Side-chain substitutions in a minibinder against a bacterial protein

The target is a bacterial single-strand-binding protein/primosomal replication protein n.

Target sequence: MMVYGNLATQPLKKISKSTNKAYFEFRIAESQRGQDSQPTWYTCRVMKETMPELTKGDFVKVTGKLKADFYLSREGKPTGTLLIIAFEAAKIAKPQALSVAEEG

Starting binder sequence: GEGPFNEDDLKQLPPPFRALAEAVKRGGRKALKRKTLSEEELKDFASAREIRREMRLFLRVLRKILQ

Modelled complex:
Amino acid sequence: MMVYGNLATQPLKKISKSTNKAYFEFRIAESQRGQDSQPTWYTCRVMKETMPELTKGDFVKVTGKLKADFYLSREGKPTGTLLIIAFEAAKIAKPQALSVAEEG
Amino acid sequence: GEGPFNEDDLKQLPPPFRALAEAVKRGGRKALKRKTLSEEELKDFASAREIRREMRLFLRVLRKILQ
Repeated sequence: MMVYGNLATQPLKKISKSTNKAYFEFRIAESQRGQDSQPTWYTCRVMKETMPELTKGDFVKVTGKLKADFYLSREGKPTGTLLIIAFEAAKIAKPQALSVAEEG
Repeated sequence: GEGPFNEDDLKQLPPPFRALAEAVKRGGRKALKRKTLSEEELKDFASAREIRREMRLFLRVLRKILQ
């Protein structure tokens, strides 16, 4: 799976409880072409031990495996998230994109 | 405000989400503990946008079941 979008958060280092290996987690917003609708949100995990050269706001290409995680929140509400286990996440030059998202 | 649960709610869900919702209906909150759908289980959706849309419907159905 391949997704293009902007980082909405700074990468945060975390340790996997199952493998005891470090990874970096951040959220991205995939903009939809020709629409005023909300972007598609993903949580991305980069399974590397070194901080990726990524900053909030960067336009990135993420390649990886898609998963859907479900759980109960602390308040007991059913919750779900789209998760990409990334093989690669790299800052790229932003193609000519619609500017609508910058206002909202 | 989600309204009452209706059996037709289940029929509207795609198969992987319907199976999870039926499990929650039978087993309650514990049936939802740490559930993950893999890439293989998600392959029949046309796009991640479609998965997100169906996931929102699914979560609404779960709230009806568990309210």

All structures here are computed, so every effect on binding is a prediction and not a measurement.

What happens when the starting binder, the first reference, receives F17V, L42D and R49Y? The variant is far less likely to bind, by the model. In the reference, binder F17 rests against target F70, binder L42 against target L66, K67 and A68, and binder R49 against target Q32. The variant cannot be placed reliably, so its contacts are unknown. Shrinking one hydrophobic side chain and giving another a charge plausibly spoils the fit, but the effects cannot be separated.

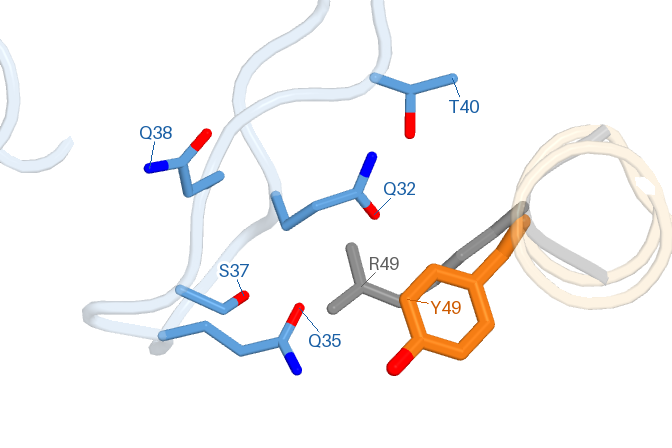
R49Y, with the variant laid onto the reference pose, shows the old side chain in gray, the new one in orange, and target Q32, Q35, S37, Q38 and T40 in blue. Each close-up shows one of several predicted models, with close polar atoms joined by dashes; the text follows the consensus of the predictions, so the two can differ.

How do G27N, R29K and R49K compare with the same reference? They are predicted to be neutral and are not kept. Binder position 27 makes no lasting target contact either way. K29 still touches target L72 but lacks arginine's hydrogen bond to the target G76 backbone, and K49 lets go of target Q32. These arginine contacts appear dispensable.

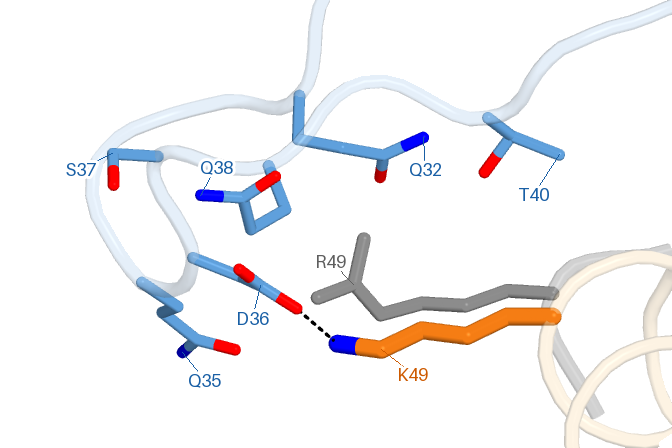
R49K is shown with target Q32, Q35, D36, S37, Q38 and T40.

What do P16I and L37F do together? They are predicted to boost binding, and this variant becomes the reference. On the binder's strand, F37 keeps leucine's backbone hydrogen bond with target A68 and its contact with target F70, while binder M55 now reaches A68 too. An aromatic ring may fit better beside F70. Position 16 stays off the target, though replacing a helical proline could steady the binder, so either substitution may contribute.

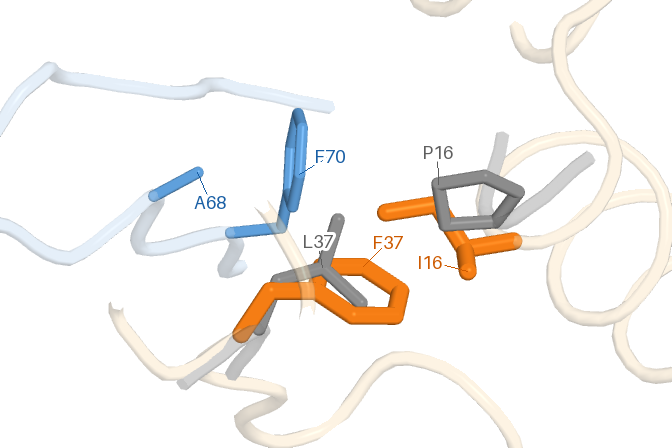
L37F and P16I are shown with target A68 and F70.

What follows from F37S alone? The predicted effect is strongly negative. Serine retains the backbone pairing with target A68 and even adds a hydrogen bond to that backbone, but it no longer touches target F70. Binder L59 also leaves F70, M55 leaves A68, and binder E39 loses its backbone bond with target L66. The extra polar contact apparently cannot replace hydrophobic bulk, and F37 stays.

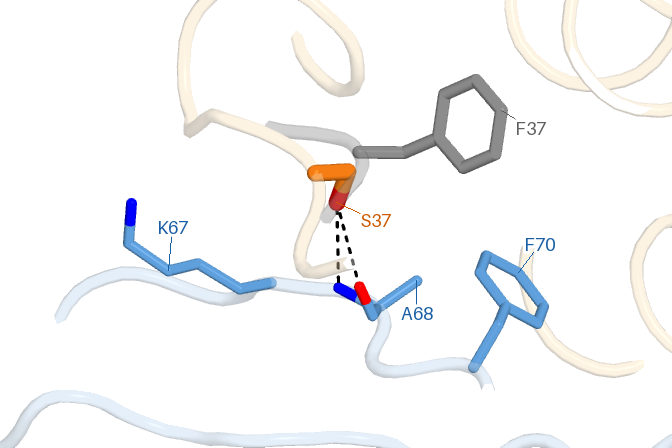
F37S is shown with target K67, A68 and F70.

How does the binder fare with I16P, R29K and K35Y? It is expected to be a weaker binder than the reference. Y35 makes the same backbone bond with target F70 that lysine does. K29 only grazes target G76, whereas arginine bonds to it and touches target L72. Binder F37 gains contact with target A68, but binder E39 loses its backbone bond and binder L66 leaves target P78. Since R29K is tolerated in an earlier combination, the restored proline or the tyrosine may be responsible.

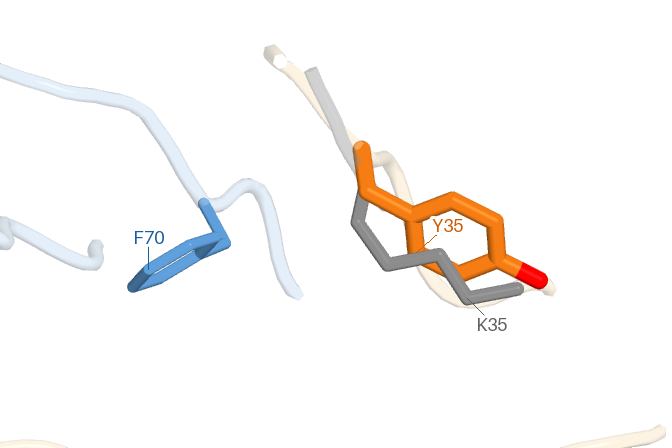
K35Y is shown with target F70.

What is the effect of S38D with L42A? The pair is predicted to diminish binding sharply. Binder S38 brushes target L66 and K67, and binder L42 lies against target K67 and A68, but neither replacement holds a contact. Despite some new contacts nearby, binder K35 and F37 lose their backbone bonds with target F70 and A68. Leucine may brace this strand pairing, although the aspartate could also disturb it.

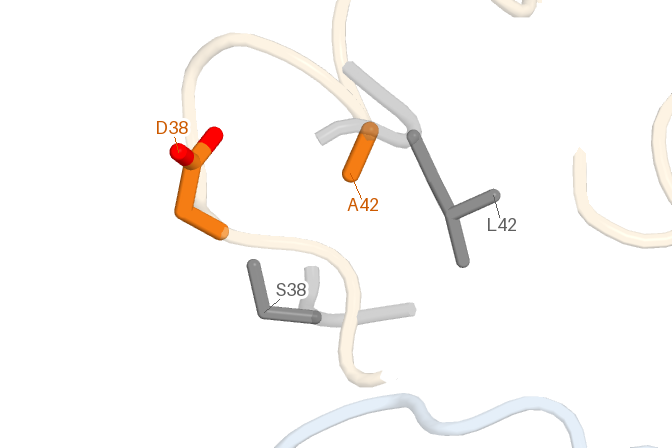
L42A and S38D are shown with the old binder laid onto the new pose.

Does K25R alter the picture? The predicted effect is negligible, and the reference stands. Neither lysine nor arginine at this position in the binder's second helix engages the target, and the positive charge is preserved. Binder F37 picks up a contact with target A68, to no evident advantage.

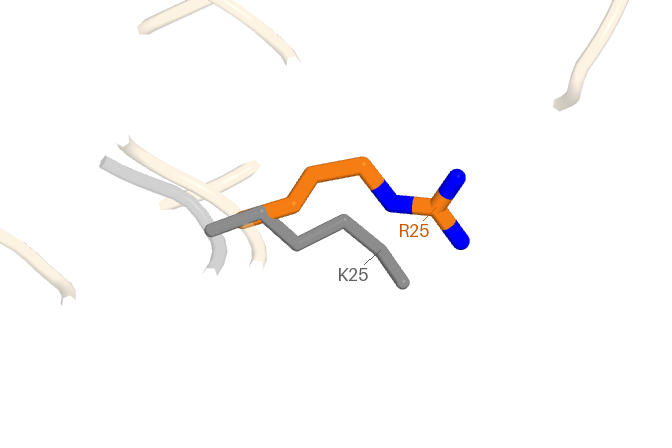
K25R is shown with no target residue near enough to draw.

What comes of combining E39I, L42W and R49T? The combination is predicted to be highly deleterious. Binder I39 keeps the backbone bond with target L66 and now also leans on that residue. W42 meets target A68 and F70 instead of K67 and A68, while T49 gives up the salt bridge that arginine makes with target D36 in this reference. Binder I51 and M55 lose hold of target L82 and A68, respectively. The bulky tryptophan may crowd its neighbors, though it is not tested alone.

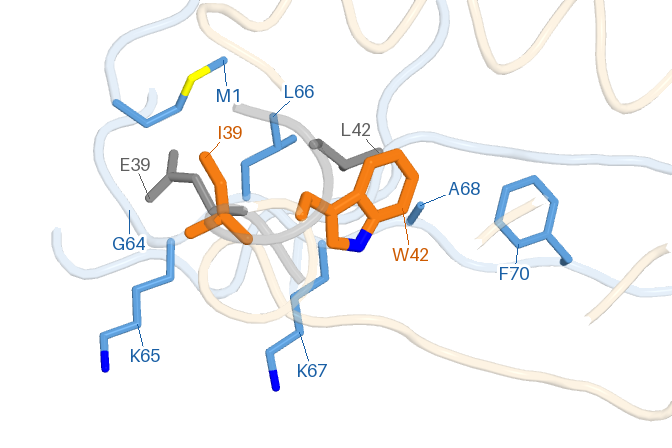
L42W and E39I are shown with target M1, G64 through A68, and F70.

Where do R52W and L59Q leave the design? It is about as likely to bind as the reference, by the model, and neither is kept. Binder position 52 trades a hydrogen bond to the target P39 backbone for contacts with target Q38, T40 and L82. Q59 stays against target T79 and bonds to the backbone of target G80, but gives up leucine's contacts with target F70 and P78. Gains and losses along the binder's last helix may cancel.

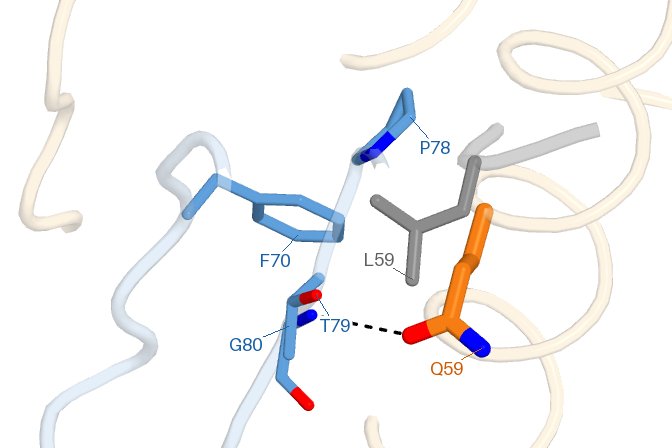
L59Q is shown with target F70, P78, T79 and G80.

What if R29N, L32F and M55W are made together? This variant is expected to be a much weaker binder. Binder M55 fits among target A68, F70, G80, T81 and L82; tryptophan adds target D69 but loses T81 and L82. N29 lacks the bond to target G76 and only skims L72, and binder position 32 shifts from target P78 to F70. Binder F17 and F37 both lose F70, suggesting that the new rings displace its established partners.

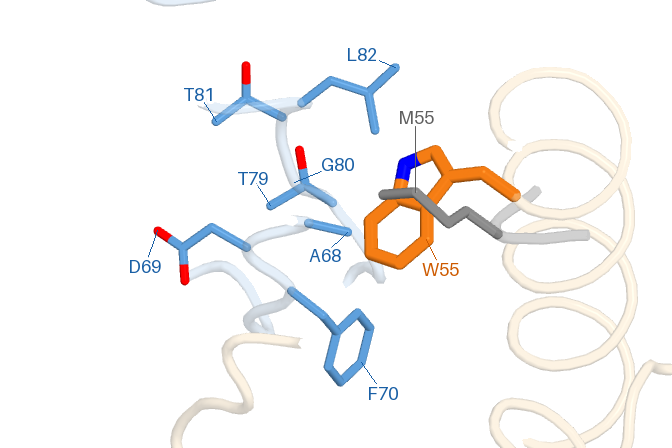
M55W is shown with target A68, D69, F70 and T79 through L82.

How do K35N, R49N and L62W perform? Together they are predicted to be neutral, so the reference is unchanged. Binder N35 preserves the backbone bond with target F70, N49 loses the salt bridge with target D36, and W62 extends beyond target P78 to Y71 and L72. Meanwhile binder R29 loses its bond to target G76, and binder L32 leaves P78. The salt bridge may matter little, or the tryptophan may offset the losses.

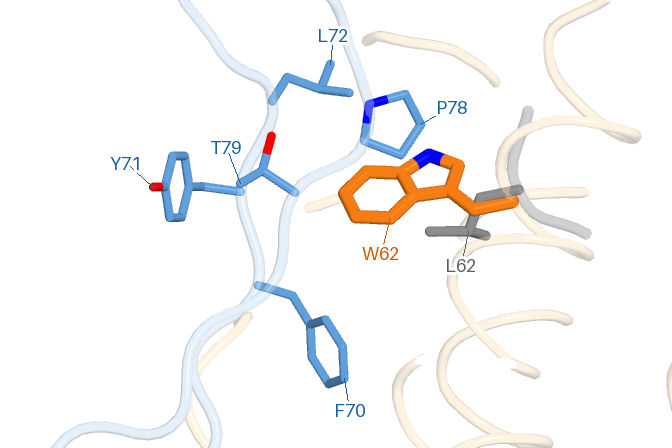
L62W is shown with target F70, Y71, L72, P78 and T79.

What results from F17S, L32V and A48M? The predicted effect is large and negative. In the reference, binder F17, L32 and A48 touch target F70, P78 and Y42, respectively, but no dependable arrangement emerges for the variant. Both variants that remove the F17 ring behave this way, hinting that it matters. A shorter side chain at 32 or crowding at 48 could also contribute.

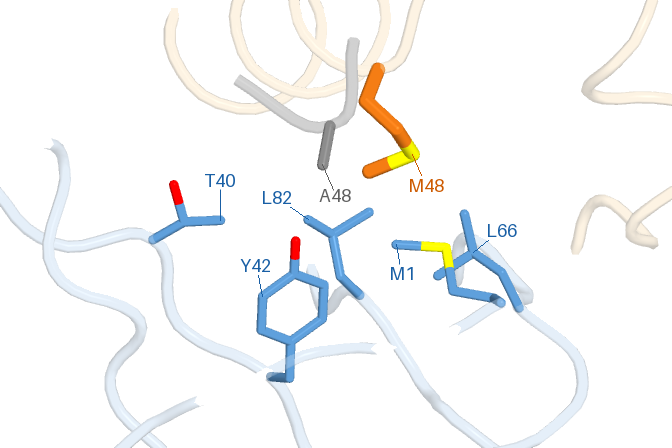
A48M is shown with target M1, T40, Y42, L66 and L82.

What does L62A do by itself? It is predicted to be beneficial, and it joins I16 and F37 in the new reference. Alanine touches target P78 just as leucine does, so the contacts do not explain the gain. Alanine's strong preference for helices is one possible reason.

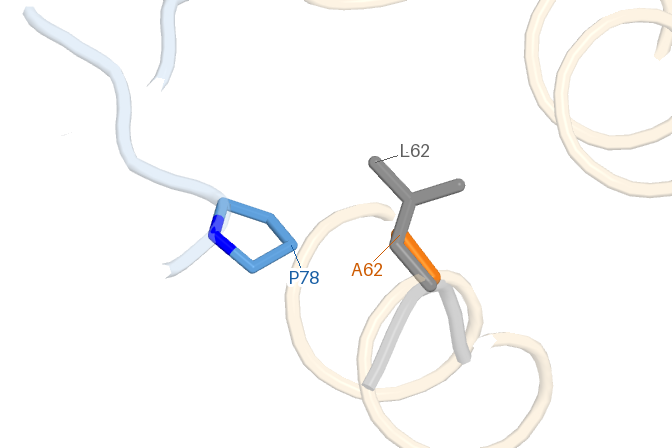
L62A is shown with target P78.

How does M55W behave on its own in this reference? It is predicted to diminish binding greatly. Tryptophan keeps methionine's contacts with target F70 and G80 but loses target A68, T81 and L82. Binder R52 gains a hydrogen bond to target T40, yet binder R29, E39 and L42 all lose contacts. The broad, rigid ring probably cannot follow the surface between the target's strands as flexible methionine does.

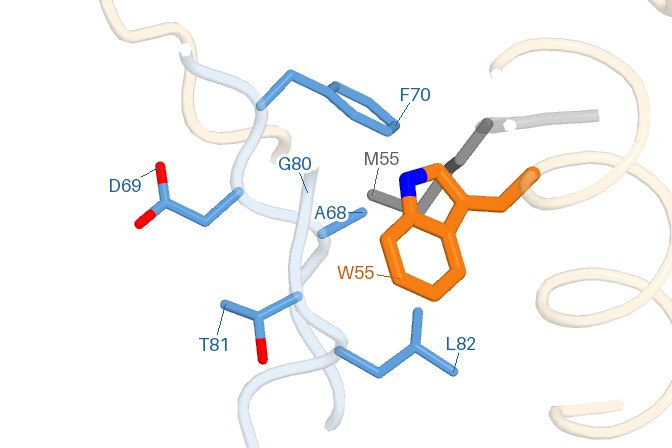
M55W is shown with target A68, D69, F70, G80, T81 and L82.

What about F58Q, one helical turn farther along? The variant is less likely to bind, by the model. Glutamine still touches target F70, and binder L32 joins it there, while binder E39 loses a hydrogen bond to the target L66 backbone. A polar amide is presumably a poorer partner for F70 than another aromatic ring, even when the contact survives.

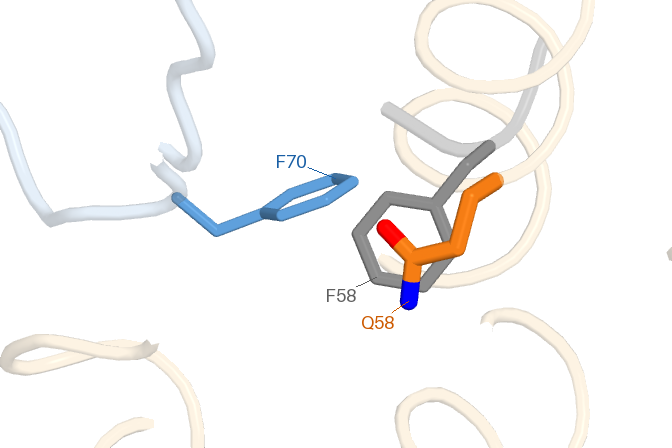
F58Q is shown with target F70.

What does M55F bring? The substitution is predicted to be strongly deleterious, and methionine stays. Phenylalanine retains target A68, F70, G80 and L82, losing only T81. Elsewhere, despite some new contacts, binder F17 and F37 come away from target F70, and binder L32 from target P78. As with tryptophan, a ring at position 55 seems to fit only at the expense of the surrounding interface.

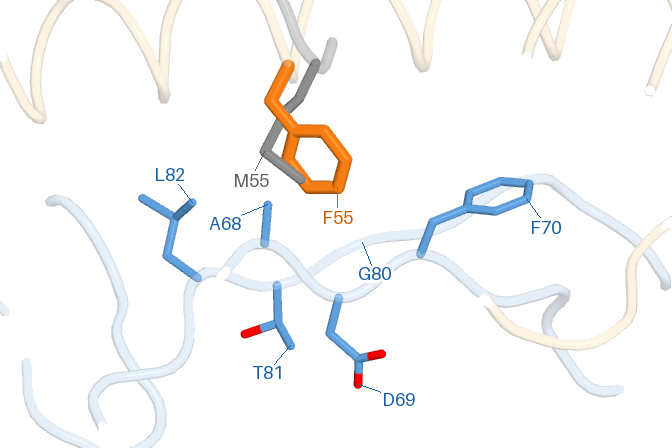
M55F is shown with target A68, D69, F70, G80, T81 and L82.

How does the design respond to K33R, F37Y and R52Q? It is expected to be a stronger binder, and all three substitutions are kept. Binder R33, like lysine, only brushes target Y71 and L72. Y37 preserves the backbone bond with target A68 and the contacts with A68 and F70. Q52 stays against target L82 but exchanges a bond to the target P39 backbone for one to the backbone of target W41, which it also touches. Binder R49 gains hydrogen bonds to target T40 and the Q38 backbone. This polar network may explain the gain, though no substitution is isolated.

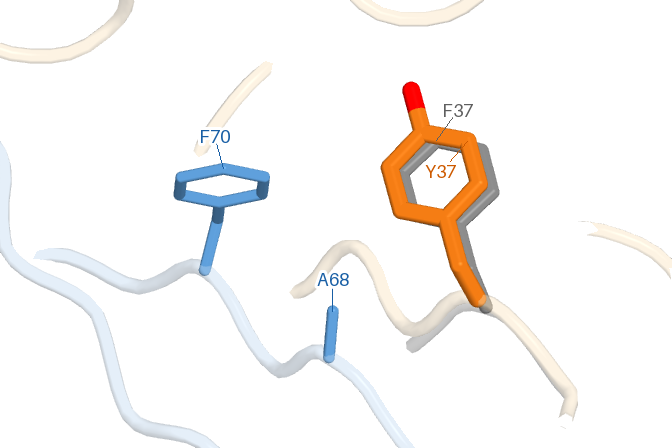
F37Y is shown with target A68 and F70.

This variant is the best of the series. It carries P16I, K33R, L37Y, R52Q and L62A, and by the model it is far more likely to bind than the start.

Final binder sequence: GEGPFNEDDLKQLPPIFRALAEAVKRGGRKALRRKTYSEEELKDFASAREIQREMRLFLRVARKILQ

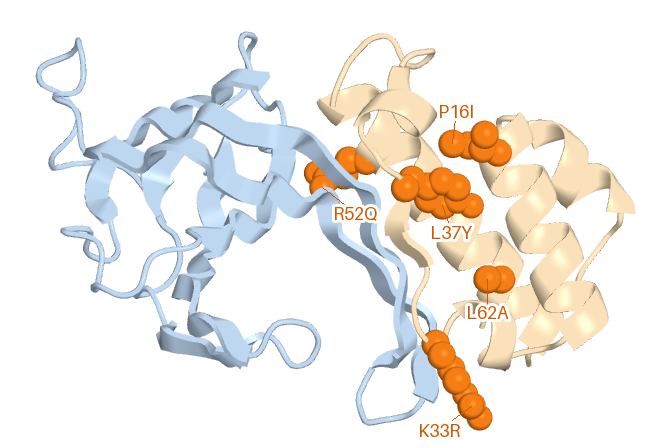
The final complex shows the target in pale blue and the binder in pale orange, with side chains that differ from the start as orange spheres.

The predictions favor a binder that surrounds target F70 with hydrophobic side chains: F17, L20, phenylalanine or tyrosine at 37, M55, F58 and L59. They also favor backbone pairing of binder positions 35, 37 and 39 with target F70, A68 and L66, with binder L42 alongside. Alanine is preferred to leucine at binder position 62, while I16 and Q52 have support only in combinations. Binder positions 25, 27 and 49 appear to tolerate some change.

The clearest things to avoid, by the model, are tryptophan or phenylalanine in place of the binder's flexible M55, and polar replacements such as serine at 37 or glutamine at 58. Replacing binder F17 or L42 also looks risky: every variant that does so is predicted to bind far more weakly, although each carries other substitutions too.